Client: Which surface of the target does this nanobody cover? The target is a xylose isomerase domain-containing protein from Enterobacteriaceae.

Target sequence: MVVTAAYGAEQVRQAGGQRAMLPVIAGAGADGVEIRRELFSSEELLALPALGESIELLGLLACYSAPAALFMPDGTLNPDLTRYLSEASTLNALWLKVSLGHFRDAQPLDALRSLLNASGMALVVENDQTDCGQLAPMQRFQAACREMALPSR

Starting nanobody: QVQLQESGGGLVQAGGSLRLSCAASGRTVNIYISAWFRQTPGKEREFVAAISESGSSTLYADSVKGRLTISRGNAKNTVSLQMNVLKPDDTAVYYCAATDREDGRRYDYWGQGTQVTVSS

This is the structural model for those sequences.
Amino acid sequence: MVVTAAYGAEQVRQAGGQRAMLPVIAGAGADGVEIRRELFSSEELLALPALGESIELLGLLACYSAPAALFMPDGTLNPDLTRYLSEASTLNALWLKVSLGHFRDAQPLDALRSLLNASGMALVVENDQTDCGQLAPMQRFQAACREMALPSR
Amino acid sequence: QVQLQESGGGLVQAGGSLRLSCAASGRTVNIYISAWFRQTPGKEREFVAAISESGSSTLYADSVKGRLTISRGNAKNTVSLQMNVLKPDDTAVYYCAATDREDGRRYDYWGQGTQVTVSS
Repeated sequence: MVVTAAYGAEQVRQAGGQRAMLPVIAGAGADGVEIRRELFSSEELLALPALGESIELLGLLACYSAPAALFMPDGTLNPDLTRYLSEASTLNALWLKVSLGHFRDAQPLDALRSLLNASGMALVVENDQTDCGQLAPMQRFQAACREMALPSR
Repeated sequence: QVQLQESGGGLVQAGGSLRLSCAASGRTVNIYISAWFRQTPGKEREFVAAISESGSSTLYADSVKGRLTISRGNAKNTVSLQMNVLKPDDTAVYYCAATDREDGRRYDYWGQGTQVTVSS
């Protein structure tokens, strides 16, 4: 089990960004850090390679979360997923975390498989608090992933 | 199994300098990153500096930037911390740490520490 540290928006704002939190996290002996996309400034988003290098030099593992759904309201894959996977790869993250969104059926899972294989990134999908975050869609998504031999989290 | 040994600690007056060294020995693994941490009794351990395998990338805590310099030493598997313009707040036990690639970005190898004391 990788133990990661994550900080709220207020703590990050008071510290001046997520980079400023990292040395404290490393000193406290955490295994890693969760980097939250919604907490980036525009400047930080332009400097992801440097942030990734800092995380690595601090001896931390990274995981990356985006405040985005995997499936759009029409049931298709989120078109920004490729960008989030690229950002996660730049940070050397162990996984990308997103919410499930509007999963309807297994049709888009071939495209998802292709994107995950191309990036080499593990995906963690959490149940969100919207109507699409109900337990039944998550159970159907997990079942469809097992039938297609996709990694599920 | 990698063993880390720090040296170079001691007592110095404020404004002075010390050079810490850390030598790695034992069964050879590729040491990917080396770092220095420090700890004052009753406080959390604090990151000081880190250096990549090649030496091309370094990272410093804001509190030591411009005063402390991490480098790879001339001797095989040696890392050094040049400490200049020392302040009483730099008083701590300094630990050398290292990680091997892939299985741990975490620092799995630690030395016993060397005391640095900076007097007013």

Consultant: It covers parts of two helices and the neighbouring loops. Target L57 and L58 form a hydrophobic patch, with acidic E53 and E56 on the same helix and D31 in a loop. All three CDRs and the framework make contact. Numbering is sequential along each chain, with no antibody scheme. Every structure and outcome here is computed, and none has been tested experimentally.

Client: The first trial changes binder I to Y at position 51 and S to Y at position 57. I51 grazes target L57, and S57 hydrogen-bonds to target E53. Is that affinity-enhancing, affinity-reducing or neutral?

Consultant: Strongly affinity-reducing, by prediction. No reliable pose emerges. Two bulky rings may crowd the helix, though their effects cannot be separated. The starting design remains the current lead.

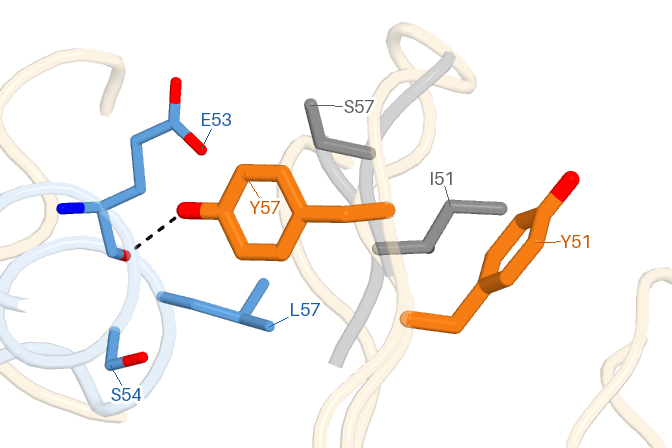
I to Y at position 51 and S to Y at position 57, old side chains gray and new ones orange, with target E53, S54 and L57 in blue. The close-ups each come from a single predicted structure, whose polar contacts are dashed; the discussion ignores those that don't recur across predictions.

Client: What do N to S at position 30 and I to V at position 33 do to affinity? In CDR1, N30 has no lasting contact, while I33 rests against target E56 and L57.

Consultant: They lower predicted affinity sharply, leaving the pose uncertain. Valine is one carbon smaller and may cover the helix less well, but either mutation could contribute.

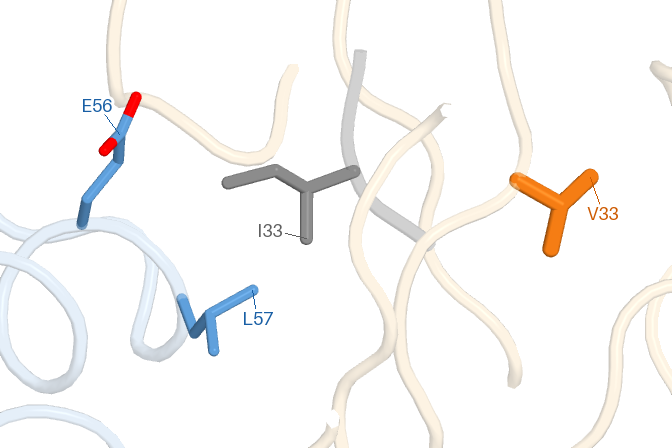
I to V at position 33, overlaid on the earlier pose, with target E56 and L57.

Client: Suppose CDR1 takes T to S at position 28 and S to M at position 34, where neither residue steadily touches the target. Is that an upgrade?

Consultant: Yes, a predicted upgrade, and both mutations enter the current lead. Neither new residue makes steady contact either, so any effect is presumably indirect. Binder R101 gains a salt bridge to target E53 and packing against E56, and binder S57 settles against E53. Binder Y32 loses its hydrogen bond to E56, and I33 its packing there.

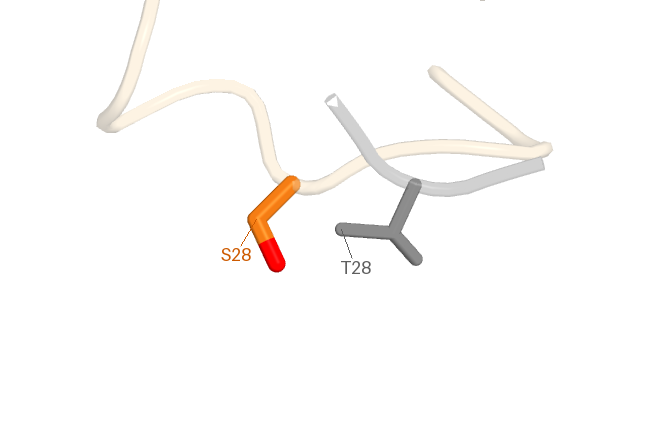
T to S at position 28, with the old binder overlaid on the new pose and no target residue close enough to draw.

Client: In CDR3, G104 brushes target L61, while Y107 lies against target L58 and G59 and hydrogen-bonds to the L57 backbone. Are G to R at position 104 and Y to T at position 107 harmful or helpful?

Consultant: Very harmful to the modelled complex. The pose shifts, and T107 makes no steady contact. R104 reaches target L94 but sits near target R153, another positive charge. Losing the ring and adding repulsion could both matter.

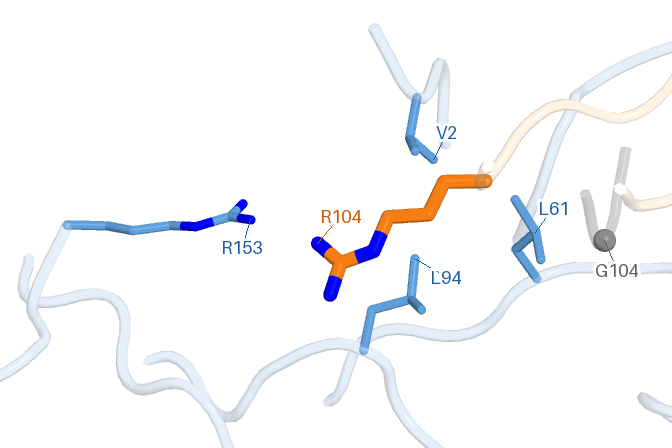
G to R at position 104 in the new pose, with target V2, L61, L94 and R153.

Client: How would you categorise Y to T at position 107 paired instead with T to I at position 99? Binder T99 only skims target G59.

Consultant: As strongly reducing predicted affinity. I99 just reaches target L58 and G59, T107 again holds nothing, and the binder shifts, breaking its R101 salt bridge to target E53. The missing tyrosine is the shared suspect.

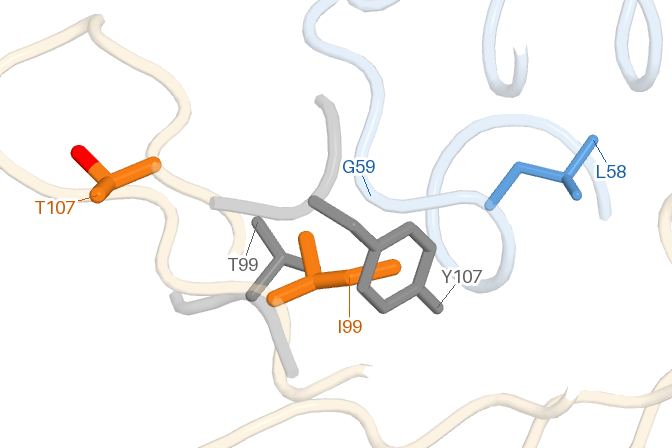
Y to T at position 107 and T to I at position 99 in the new pose, with target L58 and G59.

Client: What happens to affinity with I to T at position 33 and G to H at position 104? In the current lead, I33 leans on target L57, and G104 brushes target L61.

Consultant: It is predicted to fall steeply, with no dependable pose. A smaller, more polar threonine probably suits the target leucine poorly, although the histidine may share the blame.

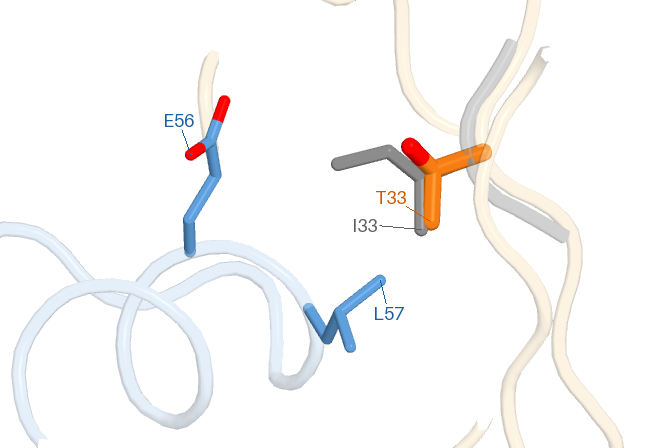
I to T at position 33, with target E56 and L57.

Client: Suppose I to T at position 33 comes with S to D at position 52, a CDR2 residue lightly touching target E53 and L57. Would that be an upgrade?

Consultant: No, a large predicted downgrade, again without a trustworthy pose. Besides the loss of isoleucine, aspartate would put negative charge near target E53, plausibly repelling it.

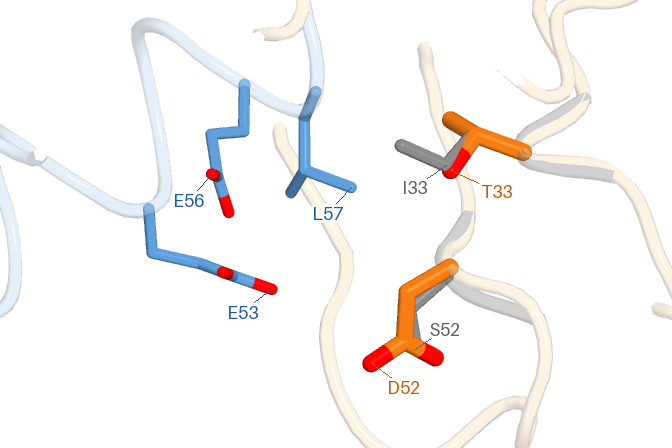
I to T at position 33 and S to D at position 52, overlaid on the earlier pose, with target E53, E56 and L57.

Client: At those lightly touching sites, are S to H at position 52 and G to K at position 104 harmful or helpful?

Consultant: Neither; the prediction is roughly neutral, and the current lead stays. H52 grazes target L57, and K104 lies along target L61. Binder Y32 and I33 regain target E56, while binder R101 loses its E53 salt bridge and E56 packing. Gains and losses may cancel.

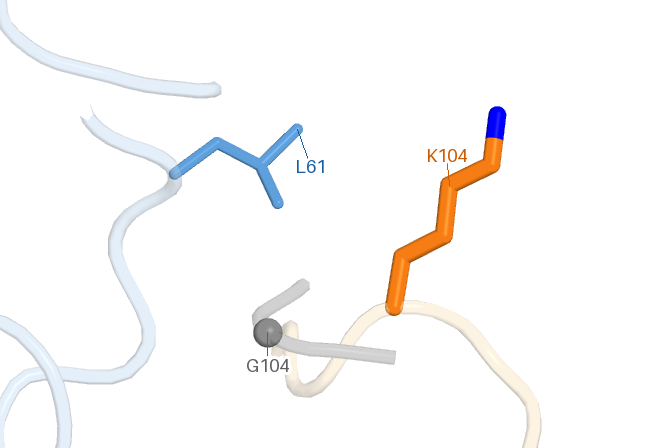
G to K at position 104, with target L61.

Client: Categorise R to K at position 101 with D to G at position 103. Binder R101 forms salt bridges with target E53 and E56, while D103 has no steady partner on the target.

Consultant: Affinity-neutral by prediction, so neither is kept. K101 and G103 make no lasting contact, and binder I33 picks up target E56. Those salt bridges appear dispensable, perhaps because exposed charges are already well served by water.

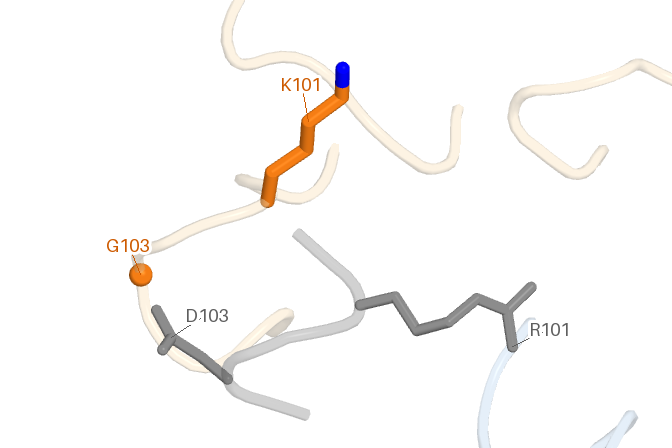
R to K at position 101 and D to G at position 103 in the new pose, with no target residue close enough to draw.

Client: What do R to T at position 106 and Y to V at position 107 do to affinity? Binder R106 pairs with target D31 and bonds backbone to backbone with target G59, while Y107 holds target L57 through G59.

Consultant: They greatly lower expected affinity, and no convincing pose remains. Threonine lacks the charge, and valine lacks the ring and hydroxyl, so two neighbouring anchors are probably lost together.

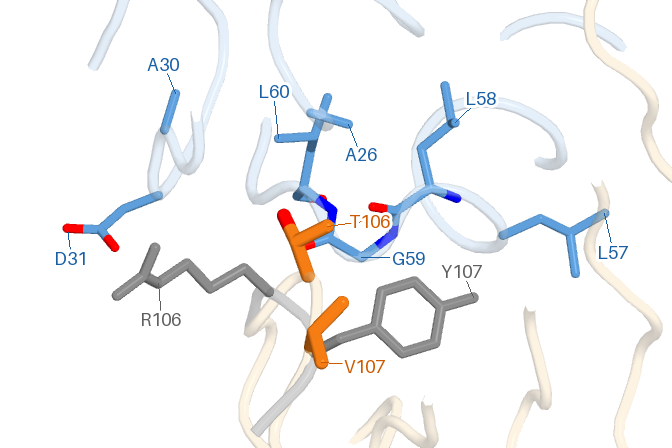
R to T at position 106 and Y to V at position 107, overlaid on the earlier pose, with target D31, L57, L58 and G59.

Client: Suppose we take G to D at position 104, beside target L61, and Y to M at position 107, over target L58 and G59. An upgrade?

Consultant: No, a severe downgrade in predicted binding. The binder moves: D104 forms salt bridges with target R37 and R83, and M107 grazes target D80 and R83. A flexible hydrophobic chain may not replace tyrosine, and the new acid may favor the displaced pose.

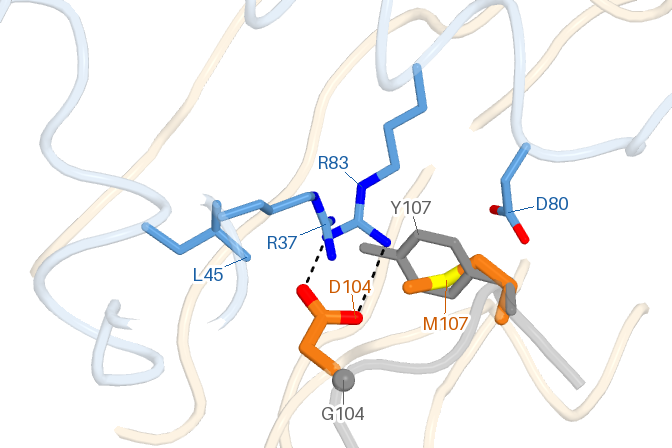
G to D at position 104 and Y to M at position 107 in the new pose, with target R37, L45, D80 and R83.

Client: Are T to I at position 99 and R to I at position 101 harmful or helpful? Binder T99 skims target G59, and R101 bridges target E53 and E56.

Consultant: Very harmful, the prediction says. Both isoleucines press against target G59, and I101 also meets target L61. Binder S57 loses its hydrogen bond to target E53, and binder A50 leaves target L57. A hydrophobic residue at 101 may draw CDR3 toward the target loop at CDR2's expense.

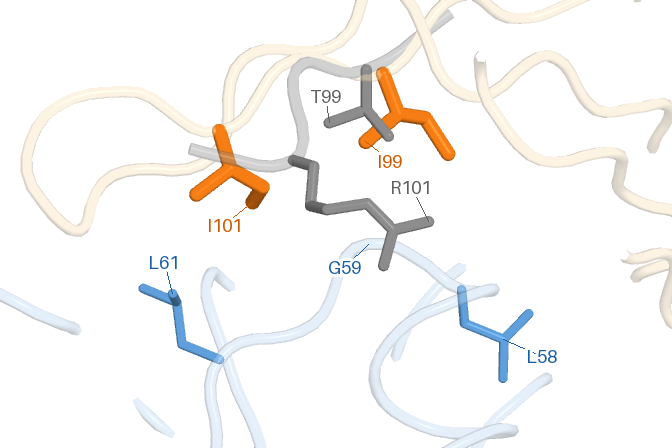
T to I at position 99 and R to I at position 101 in the new pose, with target L58, G59 and L61.

Client: Which category fits S to T at position 52 with R to Y at position 106? Binder S52 grazes target E53 and L57, and R106 holds target D31 and G59.

Consultant: Strongly affinity-reducing, as computed. T52 just touches target L57, while Y106 rests on target L61 without arginine's salt bridge or backbone bond. That loss is the likelier cause, though it is not isolated.

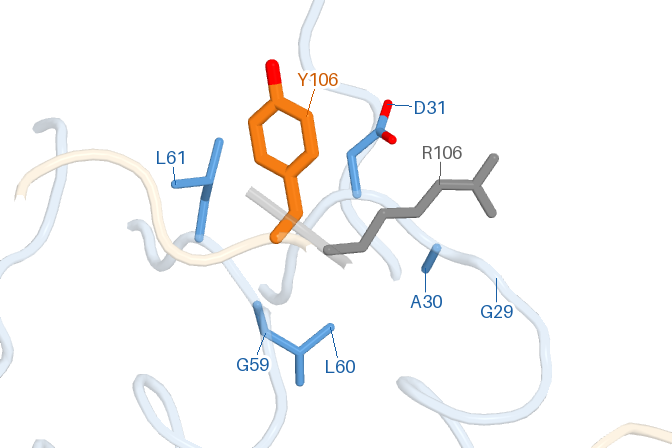
R to Y at position 106, with target D31, G59 and L61 among the residues drawn.

Client: What do T to I at position 99 and R to K at position 101 do to affinity? Again, the threonine skims target G59 and the arginine pairs with both target glutamates.

Consultant: They raise predicted affinity, and both join the current lead. I99 lightly touches target E56 and G59, while K101 has no steady contact. Binder I33 gains target E56, and framework R45 hydrogen-bonds to the target G27 backbone, suggesting a better overall seating. Alongside I99, lysine clearly outperforms isoleucine at 101, perhaps because it stays in water instead of pulling on the loop.

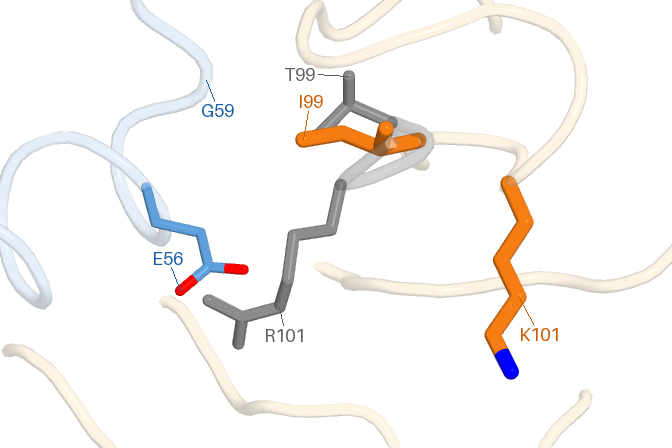
T to I at position 99 and R to K at position 101 in the new pose, with target E56 and G59.

Client: Suppose we swap in I to W at position 33 and I to H at position 99. Binder I33 sits against target E56 and L57, and I99 grazes target E56 and G59. Is that an upgrade?

Consultant: No, a large predicted downgrade, with no reliable pose. Tryptophan may be too bulky against the helix, and histidine may fit poorly too.

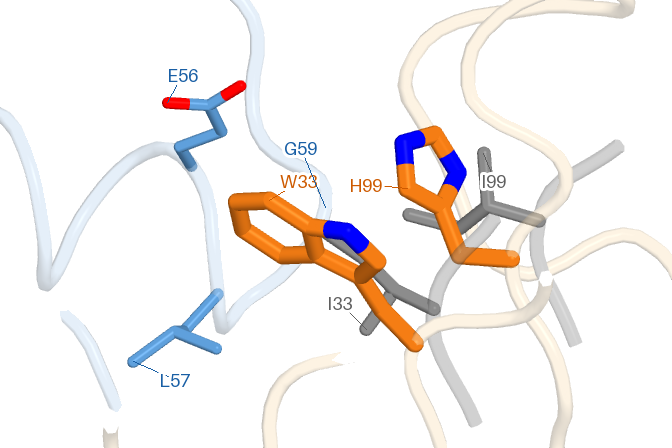
I to W at position 33 and I to H at position 99, with target E56, L57 and G59.

Client: Which design comes out best overall?

Consultant: The one carrying T to S at position 28, S to M at position 34, T to I at position 99 and R to K at position 101. It is predicted to bind far better than the start, with a confidently modelled interface.

Final sequence: QVQLQESGGGLVQAGGSLRLSCAASGRSVNIYIMAWFRQTPGKEREFVAAISESGSSTLYADSVKGRLTISRGNAKNTVSLQMNVLKPDDTAVYYCAAIDKEDGRRYDYWGQGTQVTVSS

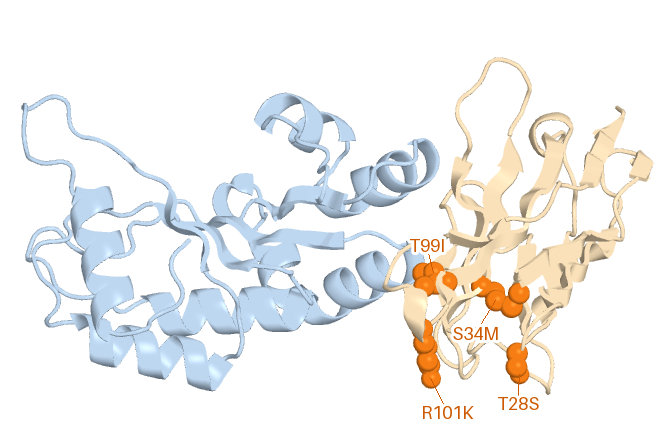
The whole final complex, target pale blue and binder pale orange, with side chains that differ from the start as orange spheres.

Client: So what does this target want from a binder?

Consultant: The predictions favor hydrophobic cover for target L57 and L58, supplied by binder I33, F47, A50, L59 and Y107. Polar partners surround it: binder R106 for target D31, binder S57 for target E53, binder Y32 for target E56, and binder R45 and R105 for the target backbone at G27 and N92.

They favor keeping isoleucine at 33, arginine at 106 and tyrosine at 107, since every variant replacing one fares far worse. Isoleucine at 99 does well with lysine at 101. They argue against isoleucine at both those positions, bulky rings at 51 and 57, and an acid at 52. Because the mutations come in pairs, most single-position preferences remain inferences.